# Side-chain swaps in a minibinder for a Rhizobium/Agrobacterium transmembrane protein

The target was a transmembrane protein from the Rhizobium/Agrobacterium group.

Target sequence, possibly a single domain: MRRVLLSLILCAQSASMSAASGLAIFHTASFGSSRSVSLGLAEGGPARDLAFDFDVVITLSEFDGSGIVLYRDGGRHEASVRCVSPAVVRINSANYTVDVSARPGTDWKHDLWAALCTSPAS

Starting minibinder: MELFLNVRPNSRRSLREAEELVRERLPPDVARQVVSLLRKIVASAKRGDRASVDRYLSEIRRVLKKAGYTVLWFVSPDGSRIYIIIG

Predicted complex (target, then binder):
Amino acid sequence: MRRVLLSLILCAQSASMSAASGLAIFHTASFGSSRSVSLGLAEGGPARDLAFDFDVVITLSEFDGSGIVLYRDGGRHEASVRCVSPAVVRINSANYTVDVSARPGTDWKHDLWAALCTSPAS
Amino acid sequence: MELFLNVRPNSRRSLREAEELVRERLPPDVARQVVSLLRKIVASAKRGDRASVDRYLSEIRRVLKKAGYTVLWFVSPDGSRIYIIIG
């Protein structure tokens, strides 16, 4: 005569999407024979300057051919992005017009704008 | 098309590779100016003169902006890694 069946173990992880300390990589380029550099978003939010839509922090990471991180930049590289025409990225006190028709992966300014302005809300 | 430079001041090979890329990809007179500034950046970084590194990077931006290129750069806190993206 058997008593008591085991309850299912619920893996109810209340996994809030913790912001990883990781990068939201928006642009990658190769250099040398086997190395690549990625630009990522470390922080972001509504712009303080009303001429712009987003204020963000850009970071850089370098990877070897196996995908191992060789270097992560620890500095702060602030940029502002205007989504609507004329689309603009401001960084290092300079404004750069964004070519919104550029092919993805070919222009870091376009890819930054696309990540912020054309992606579904994250 | 973008040009990525990875310059480590204590690596002669990294500077030589960056100079080769600059000469291959940029117009000759622009390339000569950028190569001259890269050499000054490396010399300044080897002395720990971060103010001069930053000044010469700003000069690279001015030279390249006049030629129609954009510039983004990253310098590690200790100055041992310098990344320059030209587009």
């Amino acid at each position: 005569m058997r008593r008591v069946l085991l309850s299912l173990i619920l893996c109810a992880q209340s996994a809030s999407m913790s912001a990883a300390s990781g990068l939201a990589i928006f642009h990658t380029a190769s250099f040398g024979s086997s190395r690549s550099v990625s630009l990522g978003l470390a922080e972001g939010g509504p712009a303080r300057d009303l001429a712009f839509d987003f204020d963000v922090v850009i970071t850089l990471s370098e990877f070897d051919g196996s995908g191992i991180v060789l270097y992560r930049d620890g500095g702060r590289h602030e940029a502002s992005v205007r989504c609507v025409s004329p689309a603009v990225v401001r960084i290092n006190s300079a404004n750069y017009t964004v070519d919104v028709s550029a092919r993805p992966g070919t222009d870091w300014k376009h890819d930054l704008w696309a990540a912020l302005c054309t992606s579904p809300a994250s | 098309m973008e040009l990525f430079l990875n310059v480590r001041p204590n690596s002669r090979r990294s500077l030589r590779e960056a100079e080769e890329l600059v000469r291959e990809r940029l117009p000759p007179d622009v390339a000569r100016q950028v190569v001259s500034l890269l050499r000054k950046i490396v010399a300044s970084a080897k002395r720990g003169d971060r103010a001069s590194v930053d000044r010469y990077l700003s000069e690279i931006r001015r030279v390249l902006k006049k030629a129609g290129y954009t510039v983004l750069w990253f310098v590690s806190p200790d100055g041992s890694r310098i990344y320059i993206i030209i587009g």

Every structure and binding outcome here is a computed prediction, with no experimental measurement behind it.

## R61L and Y83T

Following R61L and Y83T, the target was predicted to be bound worse than by the starting design, which served as the reference. On the binder's third strand, Tyr83 had rested against target Val37, Leu60, Glu62 and Tyr71 and hydrogen-bonded to Glu62. Threonine reached only Leu60.

In the binder's third helix, Leu61 touched target Ala94 but could not replace arginine's hydrogen bond to the target's Asn92 backbone. Either loss may have outweighed the contacts gained elsewhere.

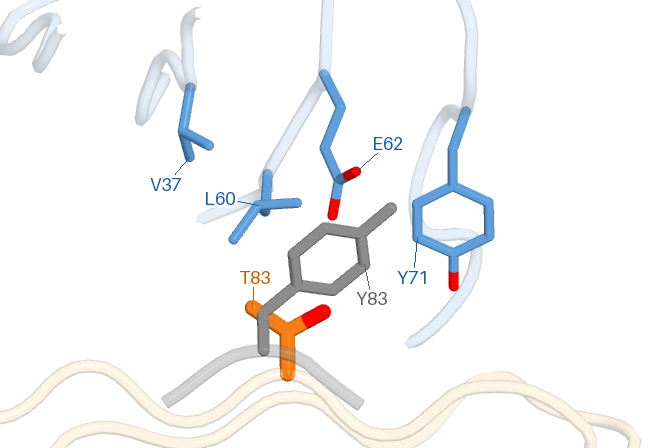
Y83T, with the old side chain in gray, the new one in orange, and target Val37, Leu60, Glu62 and Tyr71 in blue. Each close-up shows one of several predicted models, with close polar atoms joined by dashes; the discussion ignores those that don't recur across predictions.

## R81F

With R81F applied, predicted binding was reduced. Arg81, in a binder loop, had formed a salt bridge with target Glu62 while leaning on target Tyr71. Phenylalanine kept the tyrosine contact but had no charge to offer the glutamate, which probably explained the drop.

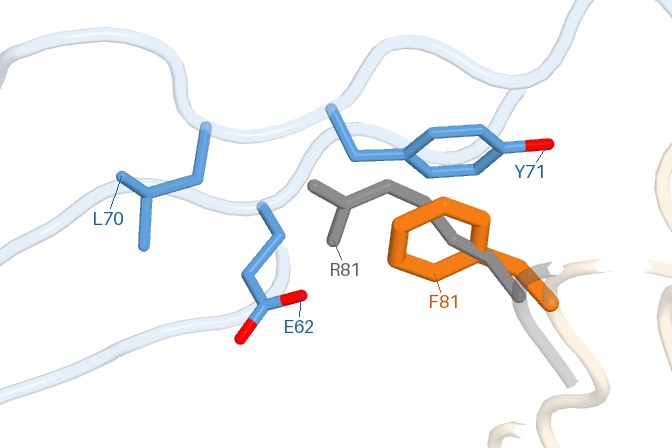
R81F beside target Glu62, Leu70 and Tyr71.

## S58Y and V71L

According to the structural model, S58Y and V71L together increased binding, and this candidate became the reference. In the binder's third helix, Tyr58 grazed target Asn92, where serine had made no lasting contact. On its second strand, Val71 had brushed target Asn92 and Tyr96, and leucine brushed only Tyr96.

Binder Arg61 also settled against target Ala94. These small changes did not clearly explain the gain, and neither swap could be credited alone.

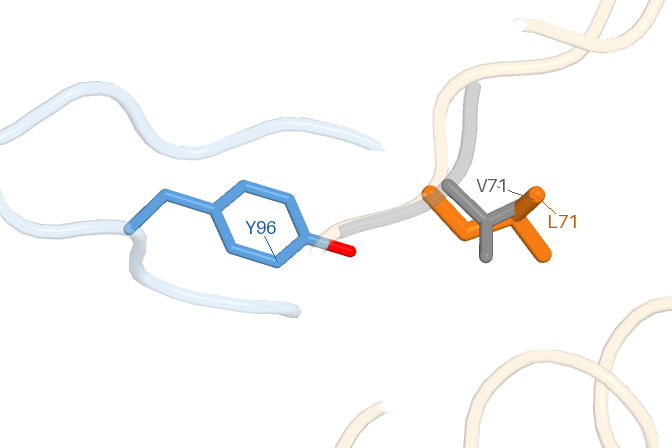
V71L near target Tyr96.

## R81W

What R81W did, basically, was reduce predicted binding. Like phenylalanine, tryptophan lay against target Tyr71 and gave up the salt bridge to target Glu62. Binder Asn6 also lost touch with target Phe31, and binder Tyr83 with target Val37. Two different rings now suggested that aromatic surface could not replace the positive charge here.

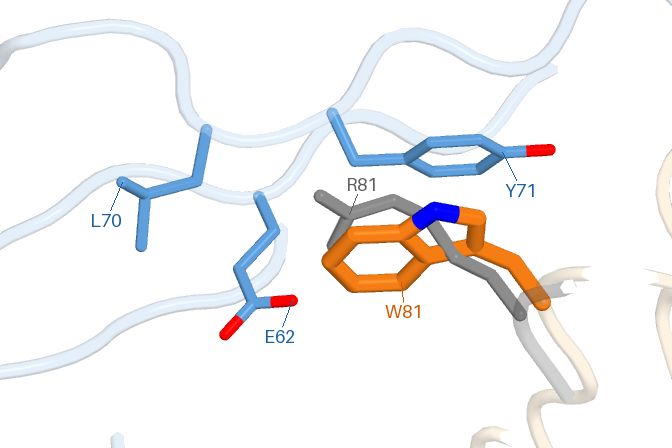
R81W beside target Glu62, Leu70 and Tyr71.

## Y83Q

The prediction for Y83Q was that it weakened binding. Glutamine preserved the hydrogen bond to target Glu62 and the contacts with target Leu60 and Tyr71, but no longer packed against Val37 or Glu62. Elsewhere, binder Asn6 parted from target Phe31, and binder Thr70 lost its hydrogen bond to target Lys109. A hydrogen bond at position 83 was apparently not enough without tyrosine's broad ring.

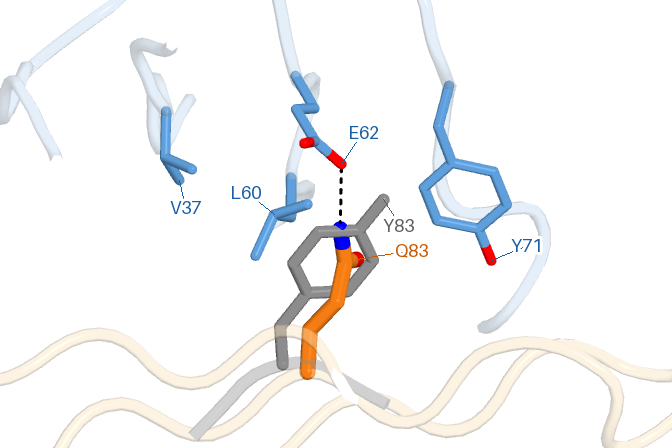
Y83Q among target Val37, Leu60, Glu62 and Tyr71.

## R61I and T70Q

The effect of R61I and T70Q on computed binding, judged against the reference, was a large reduction. Binder Arg61 had hydrogen-bonded to the target's Asn92 backbone and rested on Ala94, whereas isoleucine only skimmed those residues and Tyr96. In a binder loop, Gln70 kept threonine's contacts with target Tyr96 and Lys109, including the hydrogen bond to the lysine.

The visible loss was at position 61, but the longer glutamine may also have carried a cost.

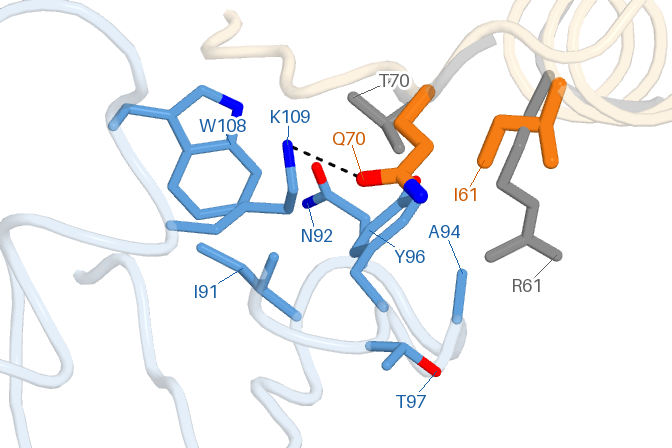
R61I and T70Q with target residues including Asn92, Ala94, Tyr96 and Lys109.

## Y83L

Following Y83L, the target was expected to be bound worse than by the reference. Leucine still met target Leu60 and Tyr71, but it missed Val37 and could not hydrogen-bond to Glu62. Binder Asn6 and Ser76 also slipped off target Phe31 and Tyr71, respectively. Taken with the glutamine result, this suggested that the site favored both tyrosine's ring and its polar tip.

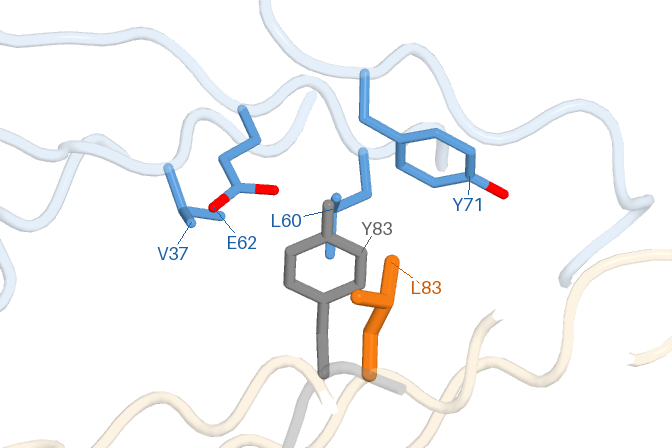
Y83L among target Val37, Leu60, Glu62 and Tyr71.

## F74Y and S76F

With F74Y and S76F applied, predicted binding was sharply reduced. Phe74, on the binder's second strand, had nestled among target Leu39, Ile58, Leu60 and His77, while Ser76 in the following loop touched target Tyr71.

This candidate could not be placed reliably on the target, so its contacts offered no explanation. A hydroxyl buried in an oily pocket and crowding from the new ring were both possibilities.

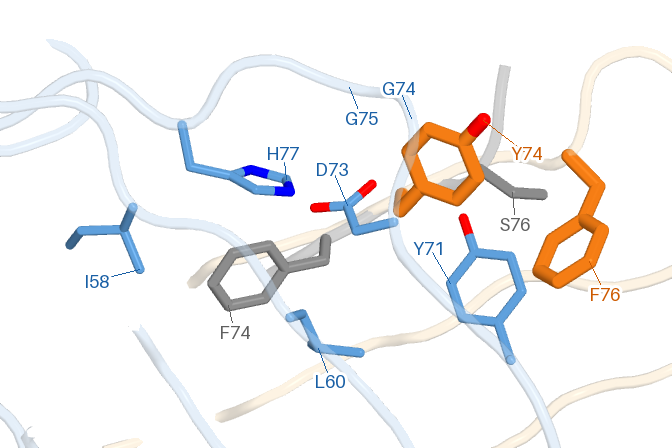
F74Y and S76F with target residues including Ile58, Leu60, Tyr71, Asp73 and His77.

## E2P

According to the structural model, E2P decreased binding. Glu2, in the loop at the binder's N-terminus, had lain against target His27 and hydrogen-bonded both to it and to the backbone of target Trp108. Proline touched only target Asp107. Its side chain cannot form hydrogen bonds, which likely left this end of the binder less well anchored.

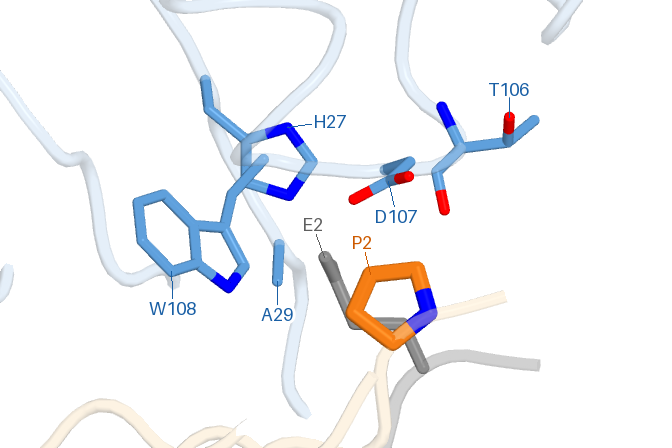
E2P near target His27, Ala29, Thr106, Asp107 and Trp108.

## F74D

What F74D did was cut predicted binding severely. Aspartate hydrogen-bonded to target Tyr71 but gave up phenylalanine's packing against target Leu39, Ile58, Leu60 and His77. It also sat close to target Asp73, another negative charge. The candidate probably paid twice, once for vacating a hydrophobic pocket and again for the repulsion.

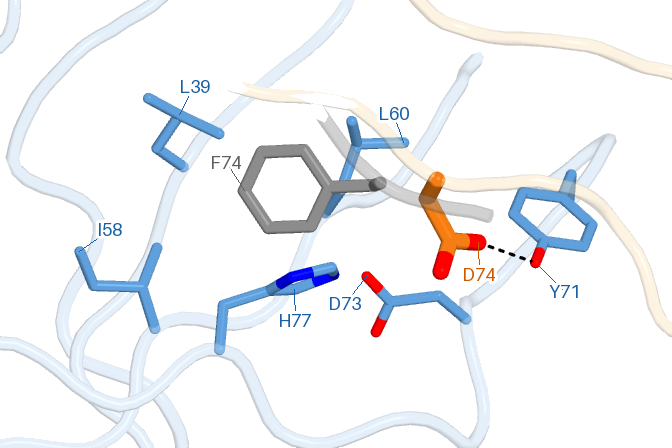
F74D among target Leu39, Ile58, Leu60, Tyr71, Asp73 and His77.

## N6Y and Y83L

The prediction for N6Y with Y83L was that they greatly weakened binding. On the binder's first strand, Tyr6 retained asparagine's contact with target Phe31 and its hydrogen bond to target Glu62, and it also pressed against that glutamate. Binder Leu83, however, now reached only target Leu60.

Y83L alone had cost less against the same reference, so N6Y seemed to add harm in this pairing, perhaps because its bulk disturbed the fit around target Glu62.

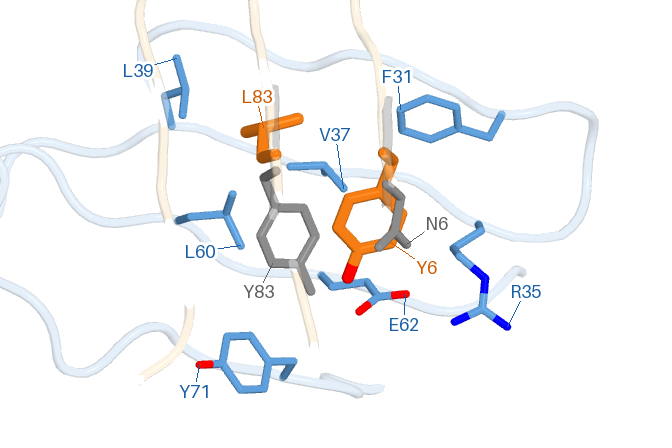
N6Y and Y83L with target residues including Phe31, Val37, Leu60, Glu62 and Tyr71.

## L72F

The effect of L72F on modelled binding, judged against the reference, was a reduction. From the binder's second strand, leucine and phenylalanine both touched target Ile91 and Trp108, so the contacts did not explain the result. The larger, flatter side chain may have fitted that space less comfortably.

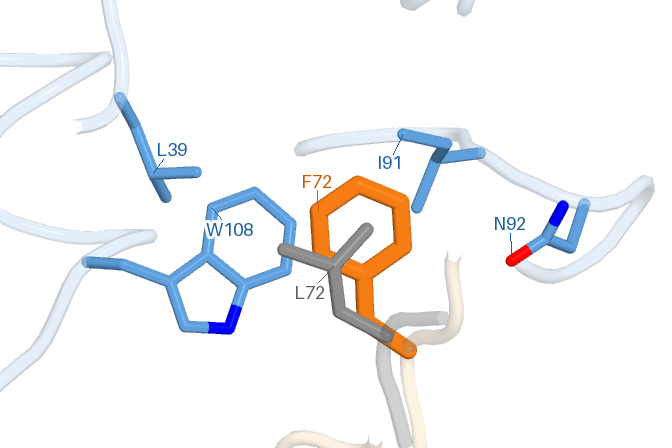
L72F near target Leu39, Ile91, Asn92 and Trp108.

## T70S

Following T70S, the target was predicted to be bound far better than by the reference, and the swap was carried forward with S58Y and V71L. Serine kept threonine's contacts with target Tyr96 and Lys109, hydrogen bond included.

The gains appeared along the binder's third helix. Tyr58 settled against target Asn92, while Lys65 met target Ala94 and hydrogen-bonded to the backbone of target Asn95. Removing a methyl group from the loop may have let the neighboring helix sit more snugly.

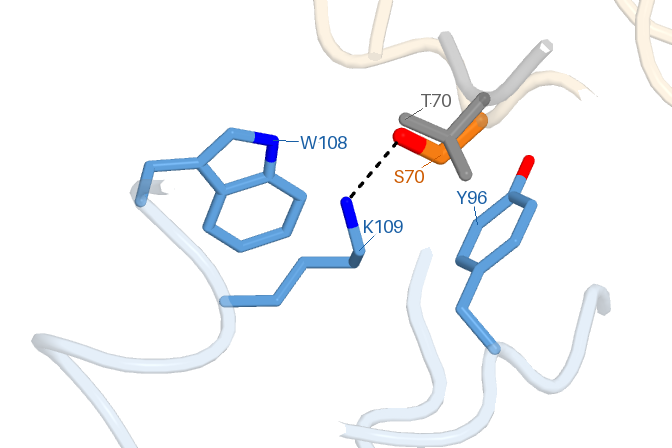
T70S beside target Tyr96, Trp108 and Lys109.

## E2I and K65Y

With E2I and K65Y applied, expected binding was reduced relative to the new reference. Binder Tyr65 preserved lysine's interactions with target Ala94 and Asn95 and added a contact with Tyr96. Binder Ile2 found no stable partner, forfeiting glutamate's hydrogen bonds to target His27 and the Trp108 backbone. That loss echoed E2P, although this candidate could not separate the two swaps.

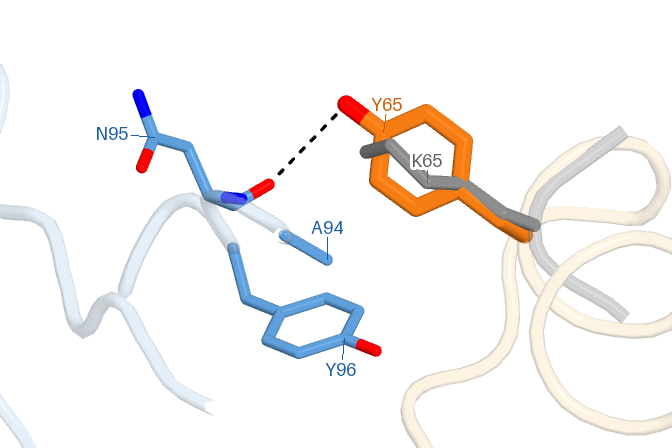
K65Y beside target Ala94, Asn95 and Tyr96.

## N6D

According to the structural model, N6D decreased binding dramatically. Asparagine had touched target Phe31 and hydrogen-bonded to target Glu62, but aspartate held on to neither. The whole binder shifted, with its Glu2 losing the bond to the target's Trp108 backbone and its Phe4 leaving target Val37.

Because aspartate is nearly the same size as asparagine, charge was the likely cause: the swap put an acid where a neutral amide had faced a glutamate.

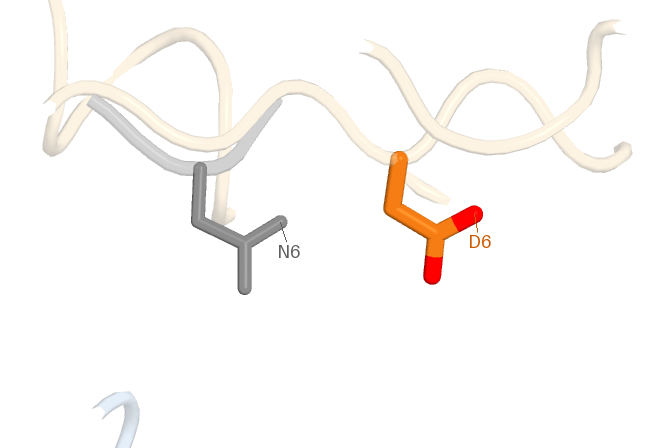
N6D, with the previous binder overlaid on the new pose and no target residue close enough to draw.

## F74I

What F74I did was lower computed binding by a wide margin. In this reference, binder Phe74 contacted target Leu39, Ile58, Thr59, Leu60, Asp73 and His77. Isoleucine reached only Leu60 and His77, and the helix contacts that had arrived with T70S disappeared. Being hydrophobic was apparently insufficient in a pocket that suited the reach and flat shape of a phenyl ring.

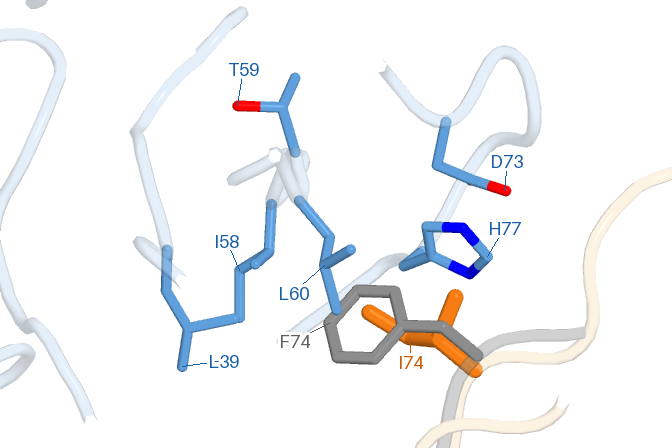
F74I among target Leu39, Ile58, Thr59, Leu60, Asp73 and His77.

## I85F

The prediction for I85F was that it strengthened binding, making this candidate the reference. On the binder's third strand, isoleucine had touched only target Leu39. Phenylalanine extended to target Leu60 and Trp108 as well, plausibly filling spare hydrophobic space.

Binder Glu2 gained a backbone-to-backbone hydrogen bond with target Thr106, and binder Phe4 met target Ala29. The candidate came out ahead despite losing several interactions, including the hydrogen bonds from binder Asn6 to target Glu62 and from binder Lys65 to target Asn95.

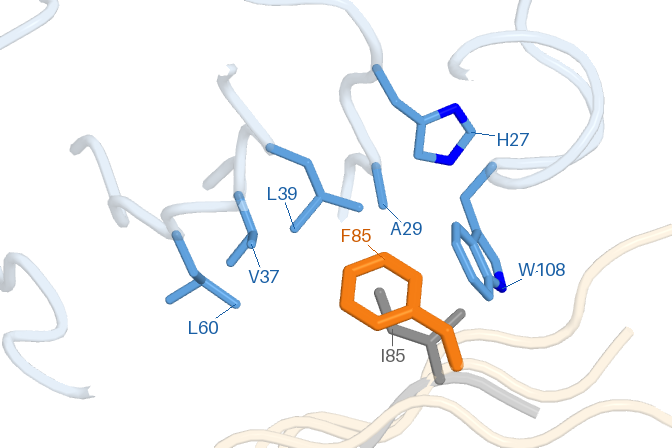
I85F with target residues including Leu39, Leu60 and Trp108.

## The design with S58Y, T70S, V71L and I85F

The best candidate in the series carried S58Y, T70S, V71L and I85F. It was predicted to bind far better than the starting design, and its interface was modelled with confidence.

Its sequence: MELFLNVRPNSRRSLREAEELVRERLPPDVARQVVSLLRKIVASAKRGDRASVDRYLYEIRRVLKKAGYSLLWFVSPDGSRIYIFIG

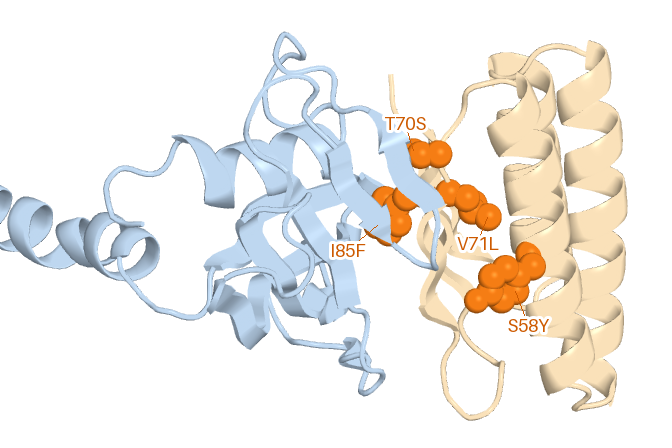
The whole complex, with the target in pale blue, the binder in pale orange, and the side chains that differ from the start as orange spheres.

## What this target wants from a binder

The predictions favored a hydrophobic center presented by the binder's strands, with each side chain sized to its site. That meant phenylalanine at binder positions 74 and 85, against target Leu39 and Leu60, but leucine at 72, against target Trp108. Binder Phe4 covered target Ala29, Phe31 and Val37, though it was never varied.

Around target Glu62, they favored complementary polar groups on the binder: a positive arginine at 81, a tyrosine at 83 for both packing and hydrogen bonding, and a small, neutral asparagine at 6. Elsewhere on the binder, they favored glutamate at 2 for its hydrogen bonds and a compact serine at 70, beside target Tyr96 and Lys109. Support for binder Arg61, Tyr58 and Leu71 was less direct, since those positions changed only in paired swaps.

The changes to avoid, by these predictions, were a negative charge at binder position 6 or 74, removal of the ring at 74 or 83, and nonpolar replacements for Glu2 or Arg81. An added ring helped at 85, where it reached new hydrophobic partners, but hurt at 72 and 81, where it found none.